The target is a DUF5615 domain-containing protein from unclassified Halobacteriales.

Target sequence: MTGRENPISVLLDENVDRQVLAYLRAEGHEGEHVVDALDTGVEDRGDIAPYARKRDHVVVTKDTDFLAMDERNHAGVFFIDDHTLTAYEIATAIIRAVDAIGDRDSLRSVVFVDNWL

Starting nanobody, numbered sequentially along the chain: QVQLQESGGGLVQSGGSLRLSCAASRNIDDLVWFGWYRQAPGNQRELVASIDKSGKTKYVDSVKGRFTISRDIAENTVYLQMNSLNPEDTAVYYCKGIERVGPGVEYYWGKGTQVTVSS

The predicted pose of the binder on its target:
């Protein structure tokens, strides 16, 4: 298992294939899928942004409400504009973006996944 | 850049209806998201309704069933149809648009239009 020096932690939204997380973990990153967080009441009590912010998760999502959201209300967004992307393409783009950007604080805004394919 | 201009505000009696318009200076089909916000005196600006590029809409609970957001690409305009108005709907209403520009986003705000609902 390779040691990644700057792993990120992600939260996959309900419409994002769980396989994305599997690919990210294989590259030394961390995270969870929102379905696994259901027993915390996340979906029953509103949007997932407070949950992600508390856990320093970058949200992986197709929901444009995250583009409208004040950046102080989340901890970063990997936004998927092209809904035809496969889980492998999404994960690969995220890995490329993280590696190129280099530090966690620079990932607190919105990053478009399809710009990194 | 995109300029947004609201219109259709005014004074209306409780139970009445208004339709707000947000006209864009460029093709609204280039924008990925639109939202109507409102700000009453002493309150923070709040999102009321939104519509994304696919046509998916969302509403705050206090306006569901009474307000409808829509867009007309040919008229280059986003609308907010407000029915069954009550005095708590009194506010300045703002439209906001989001454009994807290169690797990021640009945000555009209108200047607002006053809606006053008398009892």
């Amino acid at each position: 298992m390779t040691g990644r020096e700057n792993p990120i932690s992600v939260l996959l939204d309900e419409n994002v294939d769980r396989q994305v997380l599997a690919y990210l973990r294989a590259e030394g990153h961390e995270g969870e899928h929102v379905v696994d967080a259901l027993d915390t009441g996340v979906e029953d009590r509103g949007d997932i942004a407070p949950y992600a912010r508390k856990r320093d998760h970058v949200v992986v999502t197709k929901d444009t409400d995250f583009l409208a959201m004040d950046e102080r209300n989340h901890a970063g967004v990997f936004f998927i504009d092209d809904h035809t992307l496969t889980a492998y393409e999404i994960a690969t783009a995220i890995i490329r973006a993280v590696d190129a950007i280099g530090d966690r604080d620079s990932l607190r805004s919105v990053v478009f996944v399809d710009n990194w394919l | 850049q995109v300029q947004l201009q609201e219109s259709g505000g005014g004074l209306v009696q409780s139970g009445g209806s208004l339709r707000l318009s947000c006209a864009a200076s460029r093709n609204i089909d280039d924008l990925v998201w639109f939202g109507w916000y409102r700000q009453a005196p002493g309150n923070q600006r709040e999102l009321v309704a939104s519509i994304d590029k696919s046509g998916k809409t969302k509403y705050v609970d206090s306006v569901k069933g009474r307000f409808t957001i829509s867009r007309d690409i040919a008229e280059n305009t986003v609308y907010l149809q407000m029915n069954s108005l009550n005095p708590e709907d009194t506010a300045v209403y703002y439209c906001k648009g989001i454009e994807r520009v290169g690797p990021g986003v640009e945000y555009y705000w209108g200047k607002g239009t006053q809606v006053t609902v008398s009892s």

Every structure and binding outcome here is a computed prediction, and none has been measured.

Would S50K make the binder's predicted binding worse or better? Worse. The binder's S50, in CDR2, only grazes the target's D65. Lysine might seem a natural partner for that aspartate, but the variant has no reliable docked position, so the contacts cannot explain the loss. The starting design remains the incumbent, the best so far and the basis for the next round.

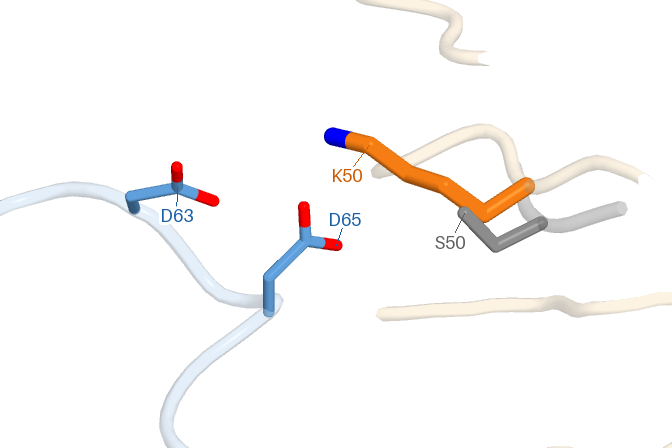
S50K beside the target's D63 and D65, with the old side chain gray, the new one orange and target residues blue. The close-ups each come from a single predicted structure, whose polar contacts are dashed; a bond that most other predictions lack is treated as absent in the text.

Assume D52E is introduced. Is binding predicted to drop? Yes, it is. D52, in CDR2, lightly touches the target's T64. The longer glutamate packs against T64 and hydrogen-bonds to it, but also brings its negative charge close to the target's D63. Repulsion probably outweighs the added contact, and the incumbent stays.

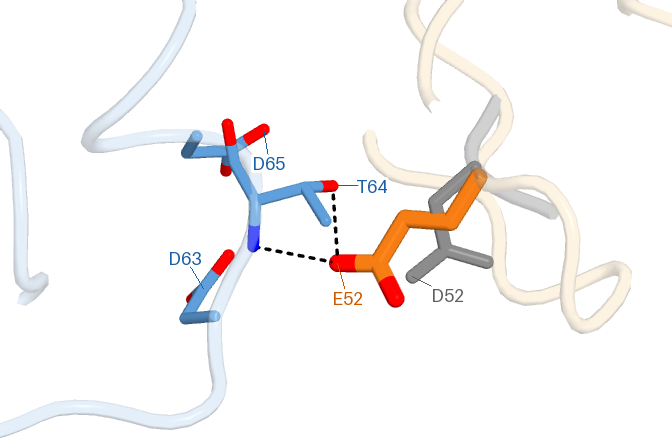
D52E with the target's D63, T64 and D65.

What does R100K do to predicted recognition of the target? Recognition suffers badly. R100, in CDR3, packs against the target's D81 and F112, forms salt bridges with D81 and D114, and hydrogen-bonds to N115. With lysine, the model cannot place the binder with confidence. The charge is unchanged, so this particular design may depend on the reach and broad hydrogen-bonding tip of arginine.

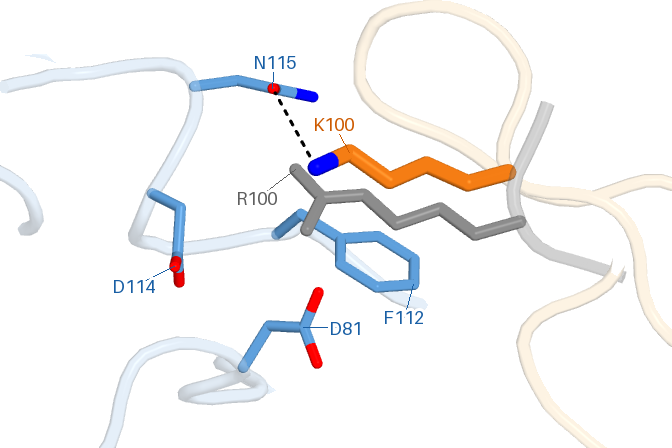
R100K with the target's D81, F112, D114 and N115.

Does V32S/S50F/P103Y/Y107R improve predicted recognition? No, it worsens greatly. In the incumbent, V32 of CDR1 brushes the target's T64 and L67, S50 brushes D65, and P103 of CDR3 brushes F112 and N115. Y107, also in CDR3, hydrogen-bonds to the backbone of the target's L67. The variant finds no convincing pose, and no single mutation can be blamed.

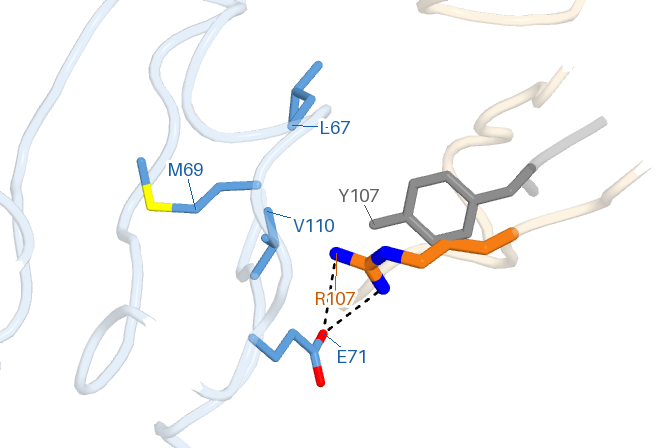
Y107R with the target's L67, M69, E71 and V110.

Could D30S/D52Y give the binder a tighter predicted hold? Yes, a tighter one. Position 30, in CDR1, makes no steady contact as either residue. Where D52 merely grazed the target's T64, Y52 packs against T64, L67, F79 and D81 and hydrogen-bonds to D81, plausibly because tyrosine combines a broad ring with a polar tip.

Other contacts shift too. The binder's P103 gains a backbone-to-backbone hydrogen bond with the target's F112 and packs on W116, while the binder's V105 meets V110. The binder's W33 loses its packing on T64 and its hydrogen bond to D65, and R100 loses its salt bridge to D81. The credit cannot be divided between the mutations, and both enter the new incumbent.

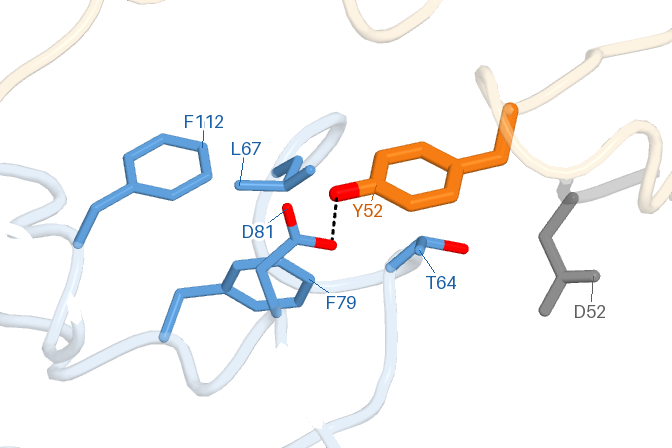
D52Y with the target's T64, L67, F79, D81 and F112.

Would Y52W/K96R/P103A/Y107W be expected to bind any differently from the incumbent? Yes, far more weakly. The mutations alter Y52 and P103, with their newly gained contacts, along with K96 of CDR3, which skims the target's A68, and Y107, which now packs on and hydrogen-bonds to the target's E71. No dependable complex emerges. Tryptophan lacks the tyrosine hydroxyl, which might matter at 52 or 107, but this round isolates nothing.

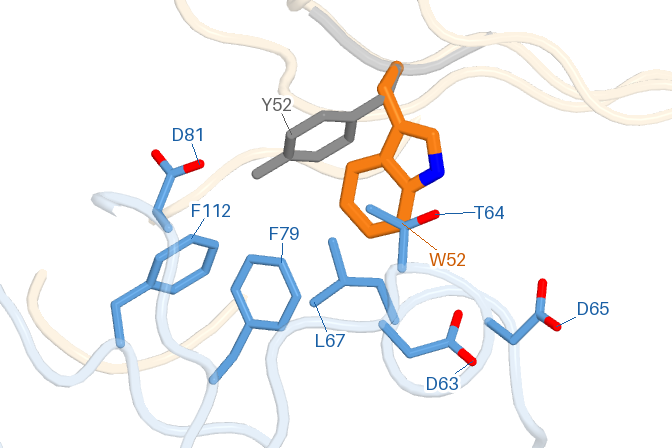
Y52W, laid onto the incumbent's pose, with target residues including T64, L67, F79 and D81.

Hypothetically, would V32F make predicted binding worse or better? Much worse. V32 makes only glancing contact with the target's F112. A phenylalanine might be expected to extend that hydrophobic contact, yet the binder no longer docks convincingly. The ring may be too bulky for this part of CDR1.

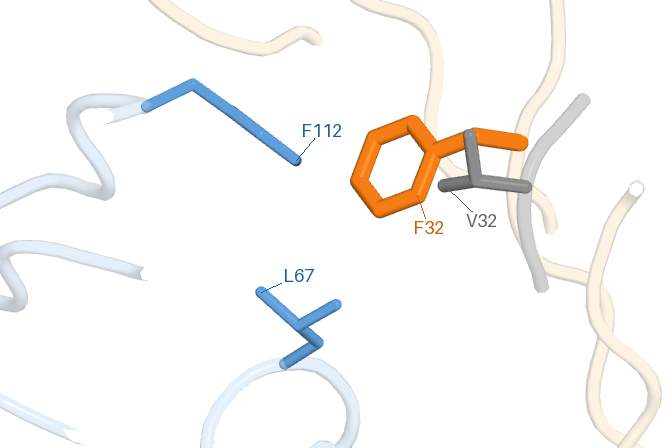
V32F with the target's L67 and F112.

Suppose W33G/I98F/P103V/Y107R is introduced. Is binding predicted to fall? Yes, steeply. In the incumbent, W33 of CDR1 rests on the target's A68, I98 of CDR3 on L67, P103 on N115 and W116, and Y107 on E71. The variant's placement is uncertain. Stripping away the tryptophan ring while enlarging residue 98 could spoil the fit against the target's helix, though any of the mutations may be responsible.

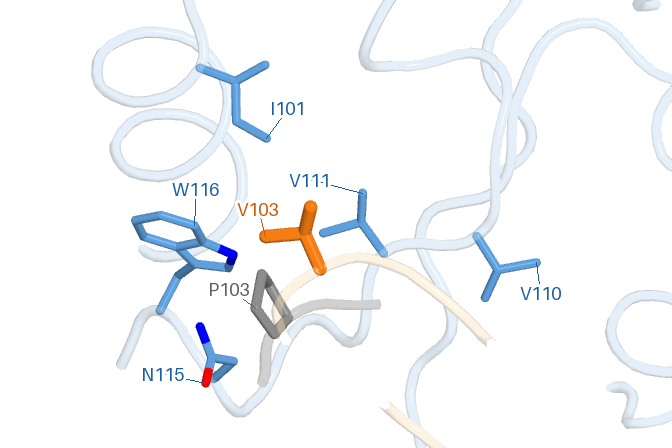
P103V, laid onto the incumbent's pose, with the target's I101, V110, V111, N115 and W116.

How does V105M affect predicted recognition? It suffers severely. V105, in CDR3, packs against V110 and F112 on a strand of the target. Methionine is also hydrophobic, but it is longer and more flexible, and it yields no trustworthy pose. A compact, branched side chain seems to suit this surface better.

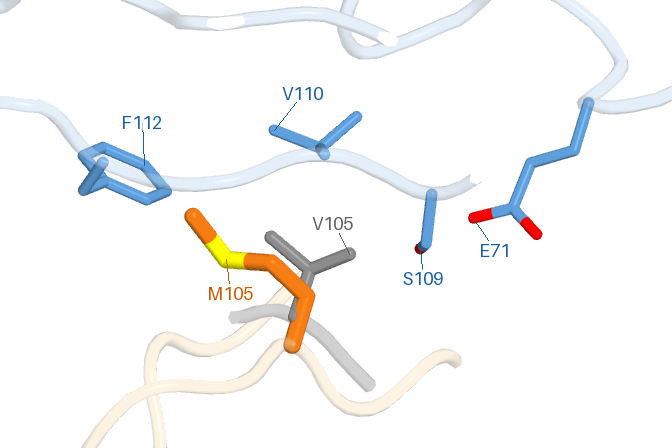
V105M, laid onto the incumbent's pose, with the target's E71, S109, V110 and F112.

Does K58D confer better predicted recognition? No, far poorer. K58, in CDR2, forms salt bridges with the target's D63 and D65. Aspartate cannot make these and would face the acidic patch with a like charge, which is the likely reason the model finds no settled complex.

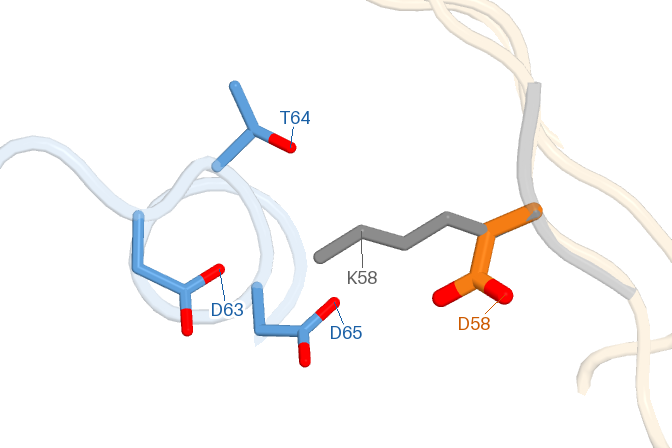
K58D, laid onto the incumbent's pose, with the target's D63, T64 and D65.

Could I98Y tighten the predicted hold on the target? No, the hold is much looser. I98 packs against the target's L67, an aliphatic side chain meeting another. With tyrosine the binder cannot be positioned reliably, suggesting that there is too little room here for a rigid ring with a polar tip.

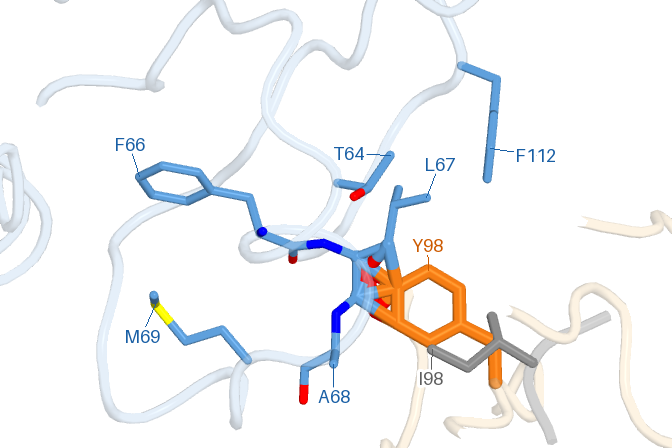
I98Y with target residues including F66, L67, A68 and F112.

Would P103R change predicted binding relative to the incumbent? No, it is essentially the same. Like proline, arginine packs on the target's N115 and W116, but it hydrogen-bonds to the backbone of N115 in place of the backbone link to F112. Elsewhere, the binder's W33 gains packing on L67 and its Y37 bonds to the backbone of A68, while R100 swaps the target's D114 for D81 and V105 leaves V110. Gains and losses appear to cancel, and the incumbent is kept.

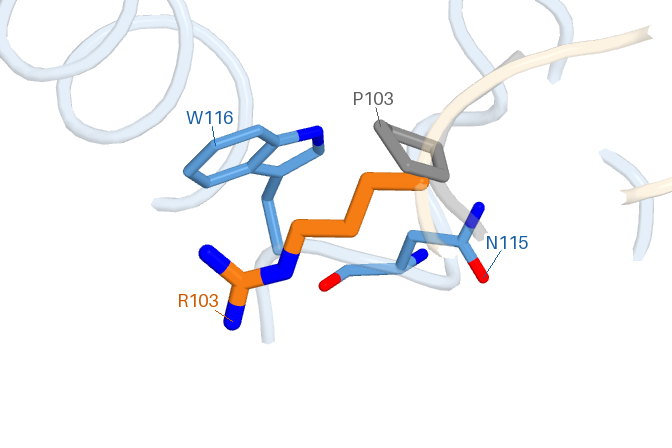
P103R with the target's N115 and W116.

Would R100W/P103G make the modelled binding worse or better? Far worse. In the incumbent, R100 packs on the target's F112 and pairs with D114, while P103 lies against N115 and W116. The variant has no credible docking. Losing the positive charge could be the cause, as could glycine making CDR3 floppier, and the round cannot separate them.

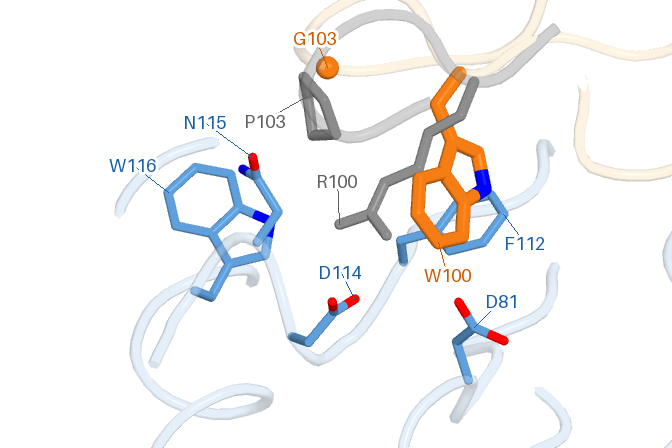
R100W/P103G, laid onto the incumbent's pose, with the target's D81, F112, D114, N115 and W116.

Assume Y52D/I98V/R100K/Y107H is introduced. Is binding predicted to drop? No, it is predicted to rise. Restoring D52 gives up tyrosine's wide contact but provides packing and a hydrogen bond at the target's T64. The smaller V98 packs on A68 as well as L67. K100 stays on F112 without the salt bridge to D114. H107 leaves E71 to pack on A68 and hydrogen-bond to the backbone of L67.

The binder's W33 also recovers its contacts with the target's T64 and D65, while P103 loses its F112 backbone bond and W116 packing, and V105 loses V110. Smaller side chains may let the binder sit more snugly on the helix around the target's L67. All four mutations enter the new incumbent, including R100K, which was harmful alone in the starting design. Its effect seems to depend on the surrounding residues.

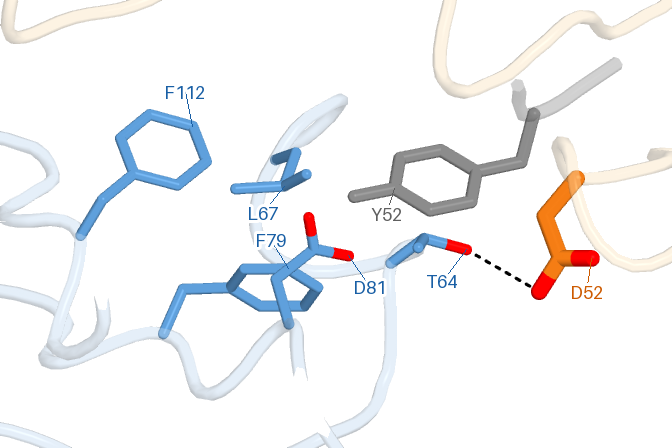
Y52D with the target's T64, L67, F79, D81 and F112.

What effect does D52E/K96R have on predicted recognition? It declines sharply. D52 hydrogen-bonds to the target's T64, and K96 to the backbone of A68. Both mutations keep the charge but enlarge the side chain, and no well-defined pose results. Glutamate may again come too near the target's D63, although a contribution from K96R cannot be excluded.

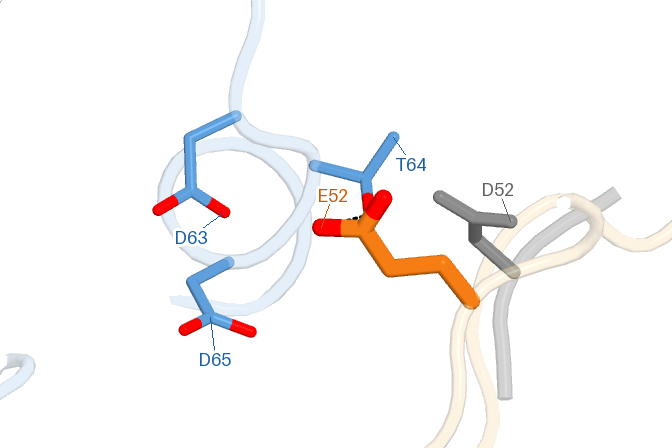
D52E with the target's D63, T64 and D65.

Does V32D/S50D/P103R/G104Q improve modelled recognition? No, it deteriorates markedly. V32 now packs on the target's L67, S50 grazes D65, and P103 and G104 of CDR3 sit loosely by V110 and F112. The model cannot settle on a complex. Placing aspartates beside a leucine and another aspartate looks unfavorable, but their effects are not separated from those in CDR3.

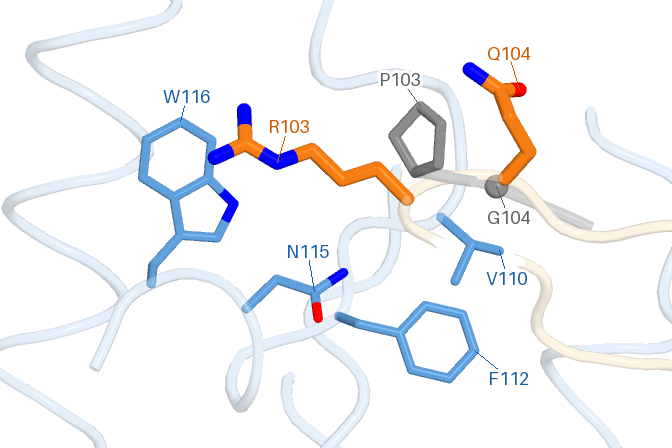
P103R/G104Q with the target's V110, F112, N115 and W116.

Could P103A give a firmer predicted hold? Yes, a firmer one. P103 only skims the target's V110, F112 and N115. Alanine packs on N115 and makes a backbone-to-backbone hydrogen bond with F112. The binder's G102 also gains a backbone hydrogen bond to N115, and V105 returns to V110. Proline made the F112 bond in an earlier incumbent, so the benefit may come from freeing the loop to fit in this setting. The variant becomes the incumbent.

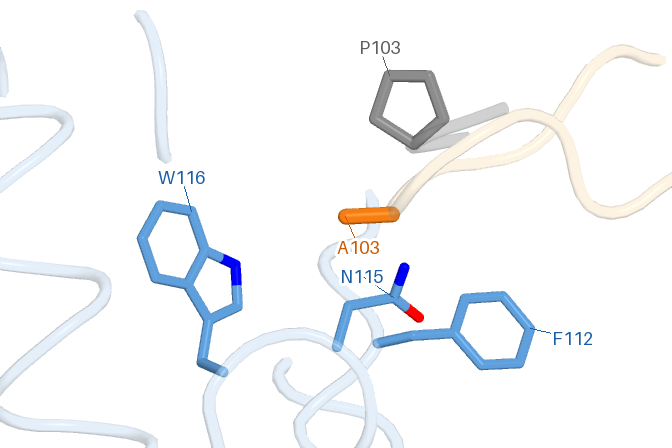
P103A with the target's F112, N115 and W116.

Would A103Y leave predicted binding any different from the incumbent's? Yes, stronger. Tyrosine keeps the backbone bond to the target's F112 and extends alanine's packing on N115 to I101, V111 and W116. Its ring probably covers hydrophobic surface that a methyl group cannot reach. Tyrosine here was also part of the much weaker variant in round four, so a poor combination can conceal a useful residue. The mutation is kept.

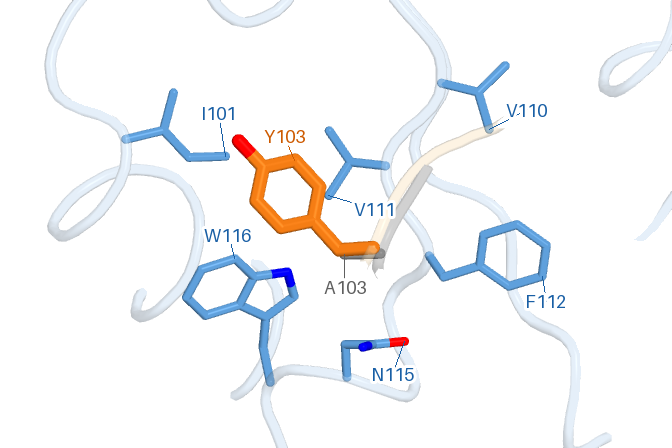
A103Y with the target's I101, V110, V111, F112, N115 and W116.

This last incumbent is the best design overall, with a confidently modelled interface and far better predicted binding than the start. It carries D30S/I98V/R100K/P103Y/Y107H.

Final sequence: QVQLQESGGGLVQSGGSLRLSCAASRNIDSLVWFGWYRQAPGNQRELVASIDKSGKTKYVDSVKGRFTISRDIAENTVYLQMNSLNPEDTAVYYCKGVEKVGYGVEHYWGKGTQVTVSS

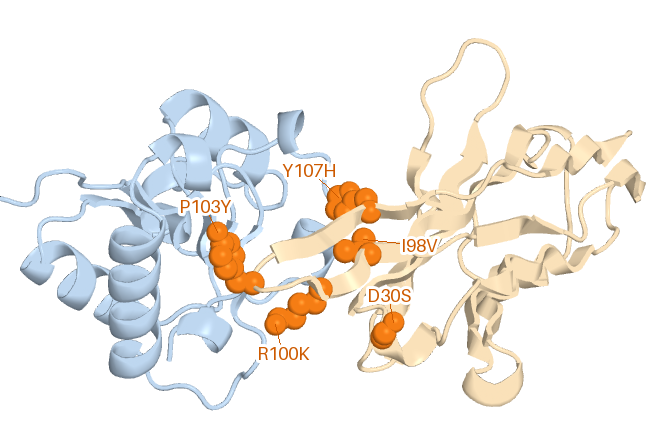
The final complex, with the target pale blue, the binder pale orange and side chains that differ from the start as orange spheres.

The predictions favor a binder that spans two parts of this target. At the acidic patch and helix from the target's D63 to A68, they favor a positive K58 facing D63 and D65, with W33 packing on T64 and A68 and hydrogen-bonding to D65. The binder's short D52 bonds to T64, though tyrosine also works there in another setting. Compact hydrophobic residues at binder positions 32 and 98 cover the target's L67, while K96 and H107 bond to the backbone at A68 and L67.

Around the target's V110 to W116, the predictions favor a compact V105 on V110 and F112, and a long, positive side chain at binder position 100 against F112, with arginine or lysine preferred according to context. Binder position 103 does best with a tyrosine that packs on the target's I101, V111, N115 and W116 while its backbone bonds to F112. The predictions disfavor aspartate at binder position 58, glutamate at 52, lysine at 50, aromatic rings at 32 or 98, and methionine at 105.